User: Which surface of this ADF-H domain-containing protein does my 92-residue minibinder cover?

Target: MSSGVQISSECVPVFNDSLKLGKSIRAIFYKLDQKSEKITVEKTIPRQETNFETIVGELPLQEPRYVTIDYEYKSEDNVTKSKIIFLSWCPNGTPIRARMLHTSSLQSIRRALVGINFEIQASDFSECSHEVFLERINRI

Starting binder: DESDEDEEDDDDDEEYYMEFFKEILEEFRRYKEENEGDDFFFDNIIEQFENILEDLESGNKYSDDFLQFFQQKAQELREELKIEEREAERKR

Structure prediction before any mutation:
Amino acid sequence: MSSGVQISSECVPVFNDSLKLGKSIRAIFYKLDQKSEKITVEKTIPRQETNFETIVGELPLQEPRYVTIDYEYKSEDNVTKSKIIFLSWCPNGTPIRARMLHTSSLQSIRRALVGINFEIQASDFSECSHEVFLERINRI
Amino acid sequence: DESDEDEEDDDDDEEYYMEFFKEILEEFRRYKEENEGDDFFFDNIIEQFENILEDLESGNKYSDDFLQFFQQKAQELREELKIEEREAERKR
């Protein structure tokens, strides 16, 4: 028996071709579907979306997600820079079995996505705010 | 000479996580044997614990944030399963 959660074939190409290299997508929402036993691409946010709160606002309150974000920010010199963030959204309102499956399956998708600059684990919105991302980016 | 607390870092934490993951892996194997309706869930969980343990024994690194988060979720599941077990015995 093949054990463990699999990732759907589109998960890596959409990240590589559209977010990382092609720069046409701002964020990819991945969903673990327990019935299909696969991590799939749920939706994408197009590149023209520049409001980070809009992206994070798409996170469901009671379901986990994995999200990759081409996060843009202004440096001290007012230069636009970007970093690719892997966000593991595991909200506290989710049943424990779903949270455990999400956490145990994280490496299946994370290791397949080459080029992530840093990871964020978040169980509520205070842990994935703009300020949290900037702090991680600016850690000296 | 006073840098000992700096080196109480990864090696001590890693051995702690390995001990915890080994213990809880055996508990989840027992729950799987007792709860046939959850086979996919426990098969996935058990395989991931085995992979993490194998990685740690081989010297591969995981971030401390990931290991802490994974342990916390495993502990929460363990406690939930204990509650379900006690309720099942009460109904007998």

Reply: Mainly a helical face, where the target's hydrophobic I96, M100 and L101 lie among basic R97 and R99 and small, polar T103 and S104. Binder helices 2 and 3 cover it, reaching target strand residues C90 and Q121. All structures and binding outcomes here are computed predictions, not measurements. Each candidate is compared with its parent, the best design so far.

User: What does L77I do in the binder?

Reply: Predicted affinity falls sharply. Binder L77, on helix 3, rests against target M100, and the candidate has no reliable bound arrangement. Isoleucine is similarly hydrophobic but branches nearer the backbone, so shape or helix preference may matter here.

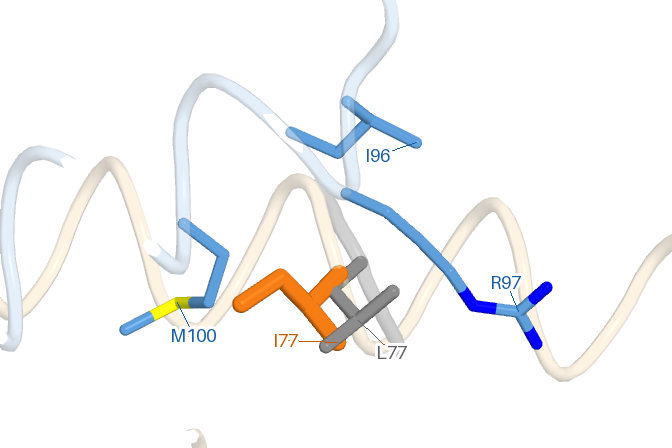
L77I overlaid on the parent's pose near target I96, R97 and M100, with the old side chain gray, the new orange and target residues blue. In every panel, a dashed line is a polar contact in that particular model; only those that persist from model to model count as bonds in the text.

User: And F70S?

Reply: It is predicted to impair binding. The binder's F70, on helix 3, covers target M100, T103 and S104. With serine the docking becomes uncertain, plausibly because such a small polar group cannot replace the ring's surface.

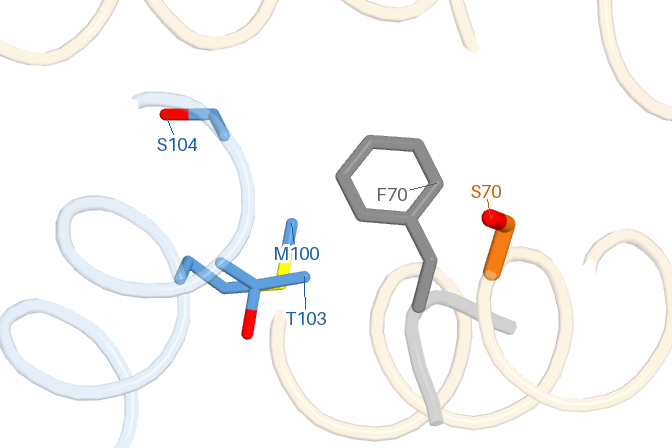
F70S beside target M100, T103 and S104.

User: How about F40E/E76D?

Reply: Predicted affinity drops steeply. Binder F40, on helix 2, touches target V5 and E37, while binder E76, on helix 3, meets target I96 and forms a salt bridge with R99. No dependable complex emerges. A new acid near target E37 could be repelled, but this pair isolates neither mutation.

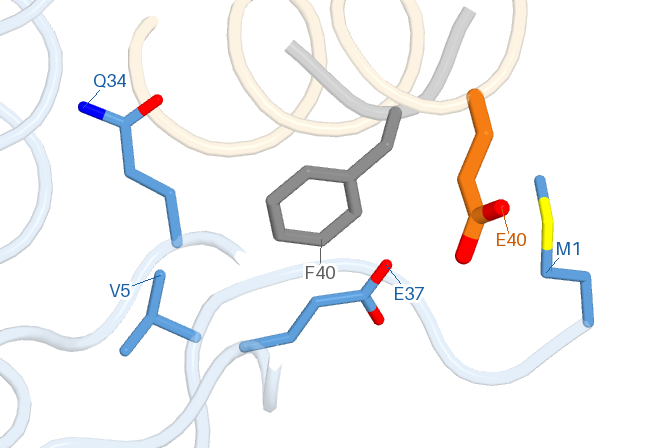
F40E overlaid on the parent's pose near target V5 and E37.

User: What about Q48E/E76D?

Reply: Predicted affinity rises, and this becomes the parent. Binder residue 48, on helix 2, stays against target S104. The shorter binder D76 keeps the salt bridge to target R99 but leaves I96, and binder F49 loses target M100. These contacts don't explain the gain, though the result casts suspicion on F40E in the previous pair.

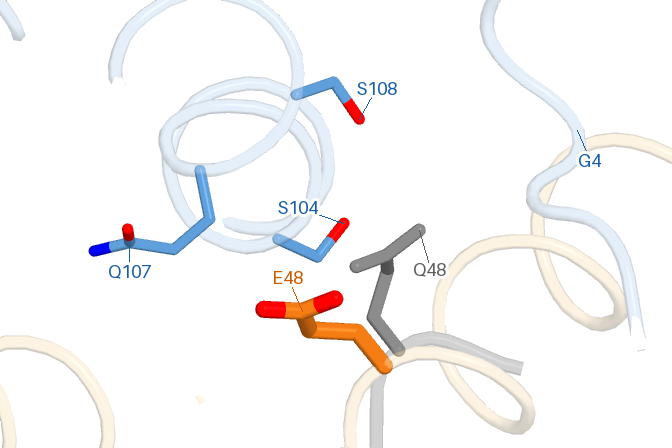
Q48E beside target S104 and Q107.

User: How does F40K/F70Y fare?

Reply: It is predicted to impair binding severely. In the parent, binder F40 lies against target G4, V5, E37 and L101, and binder F70 against target M100, T103 and S104. The candidate cannot be placed reliably. Adding a charge and a hydroxyl may spoil that packing, with either or both responsible.

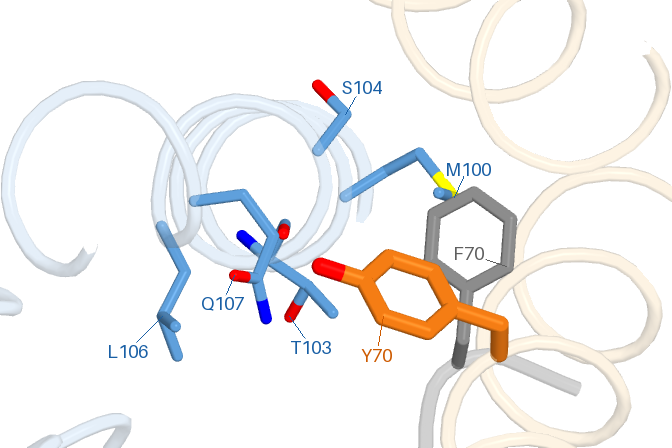
F70Y overlaid on the parent's pose near target M100, T103 and S104.

User: And N51Y?

Reply: Predicted affinity falls a long way. Binder N51, on helix 2, only grazes target M1, and the tyrosine version has no trustworthy placement. So faint a contact leaves the loss unexplained.

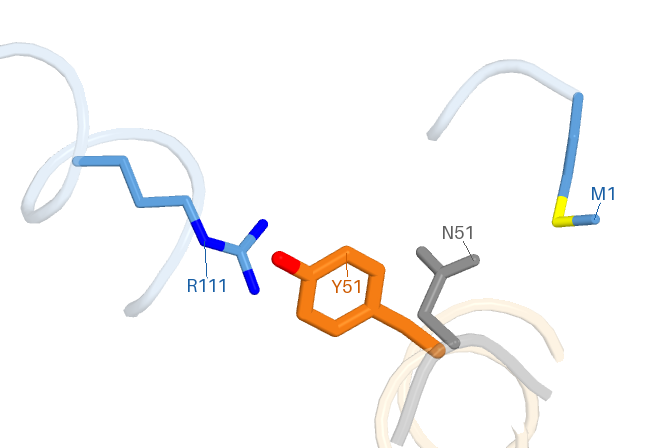
N51Y overlaid on the parent's pose near target M1 and R111.

User: What happens with E54R/D76R?

Reply: There is a large fall in predicted affinity. Binder E54, on helix 2, has no lasting target contact, but binder D76 pairs with target R99. Arginine at 76 would turn attraction into repulsion, a plausible cause, although the docking is uncertain and both charges change together.

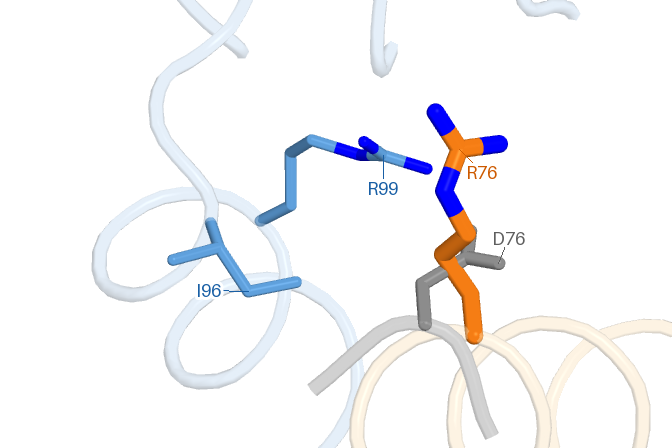
D76R beside target I96 and R99.

User: And N44M/E48R/K73L?

Reply: The trio is predicted to improve binding and is carried forward. On binder helix 2, M44 gives up asparagine's hydrogen bonds to target S104 and S105, keeps L101 and adds G4 and V5. Binder R48 still meets target S104. On helix 3, binder L73 retains target T103, loses M100 and removes a positive charge beside R99. Less repulsion and more nonpolar packing may help, but no single mutation can take the credit.

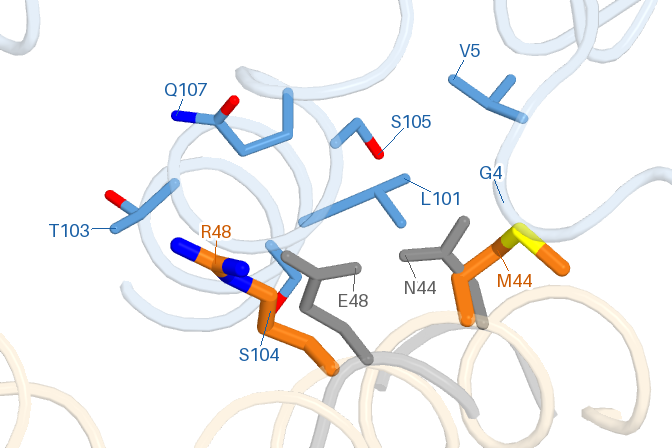
N44M and E48R among target G4, V5, L101 and S104.

User: What does F41L do?

Reply: Predicted affinity rises, making this the new parent. On binder helix 2, leucine touches target R97, M100 and L101, just as phenylalanine does, but the binder shifts. Its D39 replaces its D38 in the salt bridge to target R97, while its M44 and I45 gain target S104 and T103, respectively. The smaller side chain may let the helix settle more comfortably.

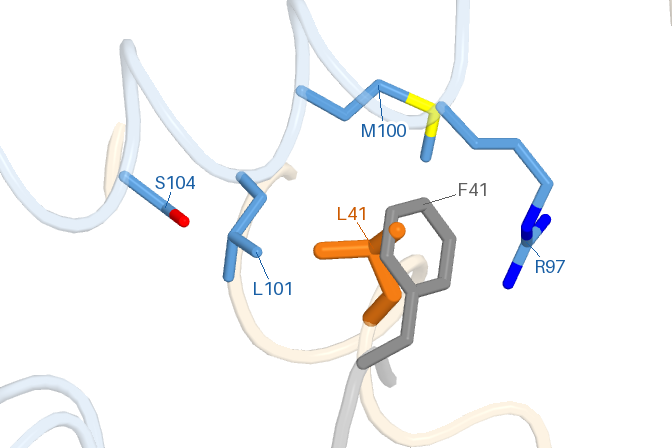
F41L beside target R97, M100 and L101.

User: How about F69Y?

Reply: Predicted binding is greatly impaired. Binder F69, on helix 3, nestles against target C90, T103 and Q121, whereas tyrosine keeps only Q121. The binder moves, and its D39 loses target R97. The site may have no room or partner for the added hydroxyl.

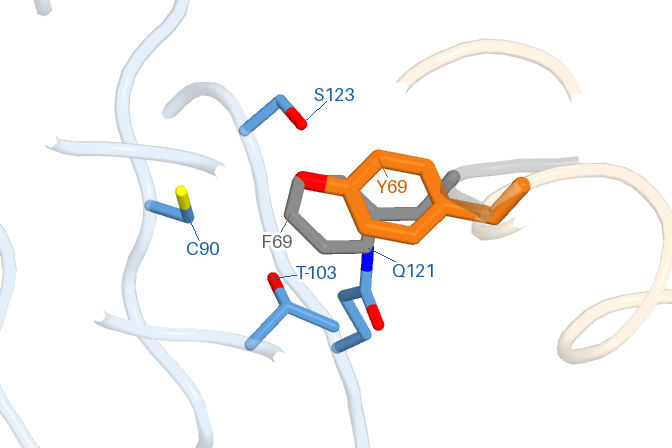
F69Y beside target C90, T103 and Q121.

User: And D65R/F69T/D76F?

Reply: Predicted affinity plunges. These helix 3 mutations remove binder D65's salt bridge to target R136 and its hydrogen bond to the Q121 backbone. Binder T69 merely brushes target T103, and binder F76 touches target I96 instead of pairing with R99. The binder shifts, probably reflecting the combined loss of charge pairing and ring packing.

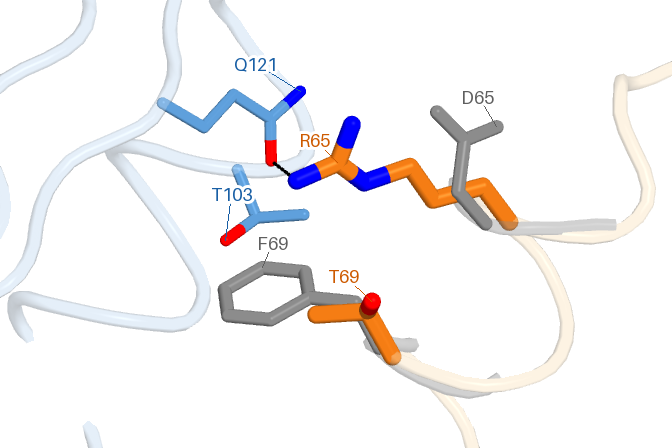
D65R and F69T near target T103 and Q121, with the parent overlaid on the new pose.

User: What about E80F?

Reply: Predicted affinity falls. Binder E80, on helix 3, scarcely reaches target I96, while phenylalanine contacts both I96 and M100. However, the binder repositions, and its I45 and R48 lose target T103. The local gain seems to cost more elsewhere.

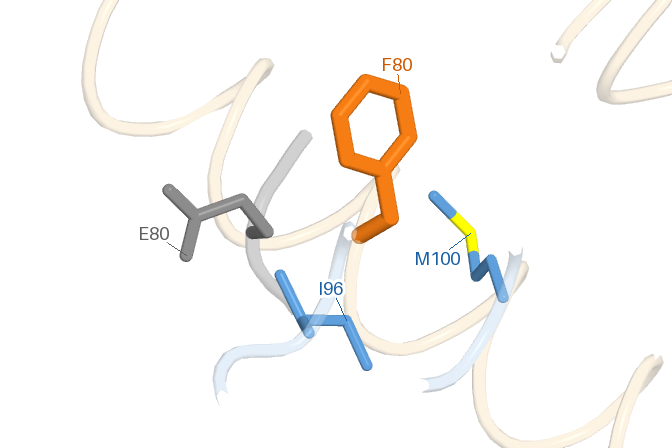
E80F beside target I96 and M100.

User: What does N51Y do in this parent?

Reply: Again, it is predicted to impair binding greatly. Neither side chain holds a target contact. Binder I45 loses target T103, and binder L73 loses target R99 and M100, but how the mutation causes this is unclear.

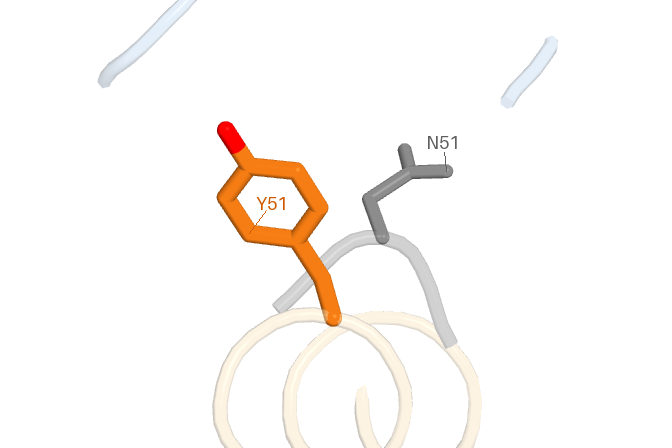
N51Y, with no target residue close enough to draw.

User: How does F42M/I45L/D76G fare?

Reply: Predicted affinity falls heavily. On helix 2, binder F42 skims target M100, and binder I45 sits against target M100 and T103. The candidate has no credible docking. Glycine removes the acid facing target R99 and may loosen binder helix 3, though the other mutations could contribute.

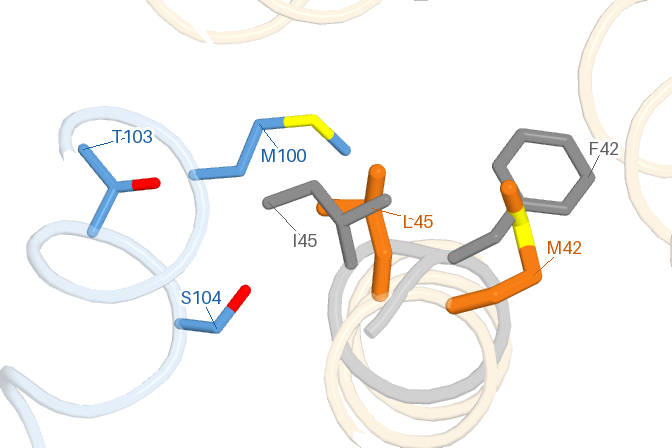
I45L and F42M near target M100, T103 and S104.

User: And D39P/F66Y?

Reply: This pair is predicted to impair binding substantially. Proline removes the binder loop's salt bridge to target R97. On helix 3, binder F66 lies across target strand residues S88, E119, I120 and Q121, whereas tyrosine makes no persistent contact. Either loss could account for the result.

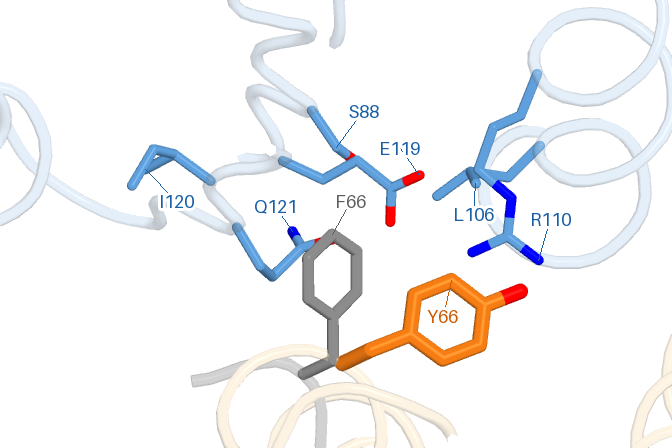
F66Y near target S88, E119, I120 and Q121.

User: What happens with L41Q/F69L?

Reply: Predicted affinity declines. Binder Q41 gains a hydrogen bond to target Q34 but loses M100, and binder L69 keeps target T103 without C90 or Q121. The binder shifts, and the new polar bond apparently cannot repay the lost packing.

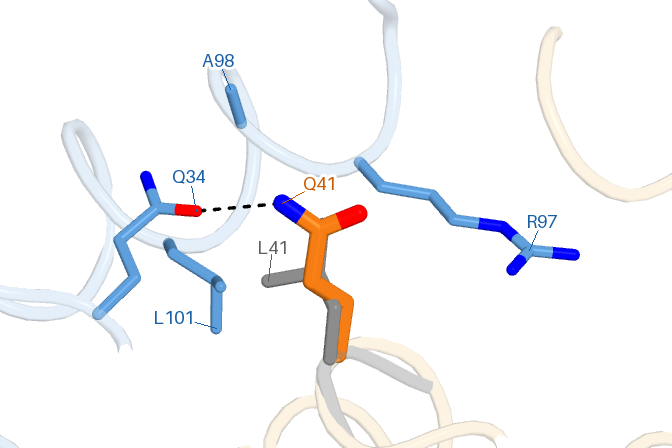
L41Q near target Q34, R97 and L101, with the parent overlaid on the new pose.

User: What about I45K/E47R/D65N?

Reply: A steep fall in affinity is predicted, with no reliable bound structure. Binder residue 45 would bring a charge against target M100, and binder residue 65 loses the charge that pairs with target R136. Both look unfavorable, but their shares are unknown. Binder E47, on helix 2, has no regular target partner.

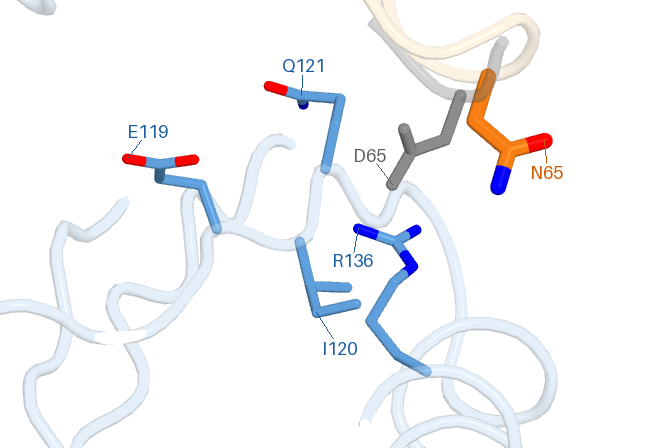
D65N overlaid on the parent's pose near target Q121 and R136.

User: And I45T/F69S?

Reply: Predicted affinity falls sharply. Binder T45 keeps target M100 but loses T103, while binder S69 retains only a glancing contact with target Q121. These smaller, polar side chains probably leave the interface underfilled.

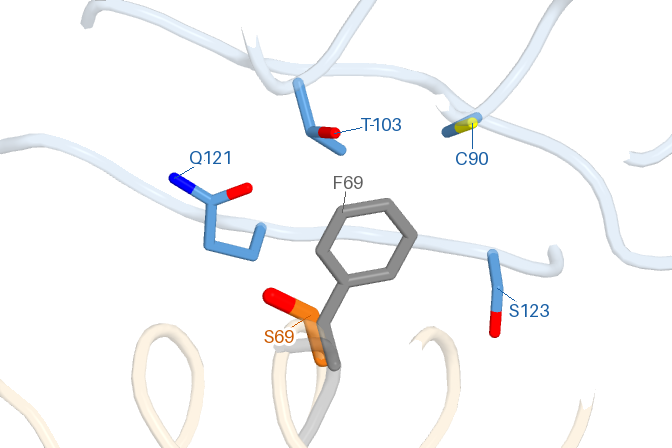
F69S beside target C90, T103 and Q121.

User: What does N60Y do?

Reply: It is predicted to impair binding severely. This binder loop position has no sustained target contact before or after. Binder I45 and R48 both lose target T103, but the contacts offer no direct reason.

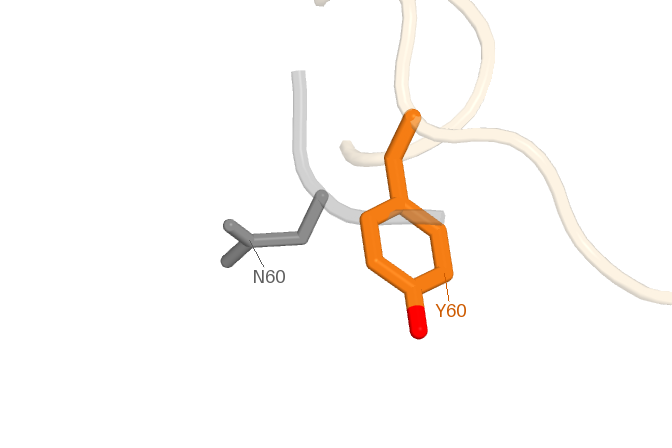
N60Y, with no target residue near enough to show.

User: Which design comes out best overall?

Reply: The one carrying F41L/N44M/Q48R/K73L/E76D relative to the start, with far higher predicted affinity and a confidently modelled interface.

Its sequence: DESDEDEEDDDDDEEYYMEFFKEILEEFRRYKEENEGDDFLFDMIIERFENILEDLESGNKYSDDFLQFFQQLAQDLREELKIEEREAERKR

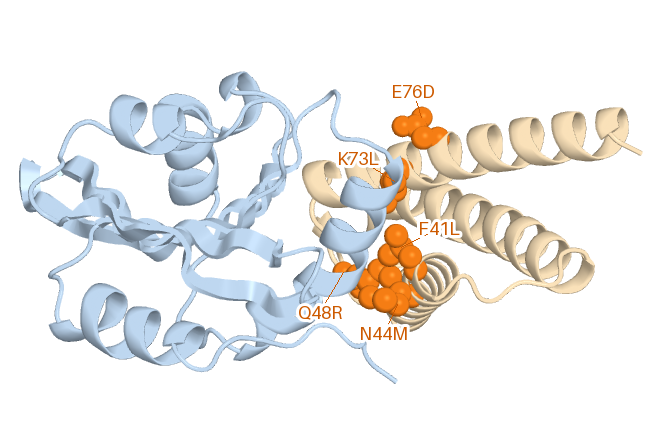
The final complex, with the target pale blue, the binder pale orange and side chains differing from the start as orange spheres.

User: So what does this target want from a binder?

Reply: The predictions favor a closely fitted hydrophobic center. Binder L41, I45, L73 and L77 surround target M100, with binder M44 and R48 alongside at target S104. Shape appears to count: leucine is preferred to phenylalanine at binder position 41 and to isoleucine at 77.

They also favor phenylalanine at binder positions 66, 69 and 70, spanning the target's strands and T103, although the evidence for 66 comes from a paired mutation. Around the rim they favor acids, with binder D39, D65 and D76 meeting target R97, R136 and R99, respectively.

The predictions argue against adding hydroxyls to those rings, putting small polar or charged residues in the center, and facing the target's arginines with positive charges. They also disfavor aromatic bulk at binder positions 51, 60 and 80, even where it adds local contact.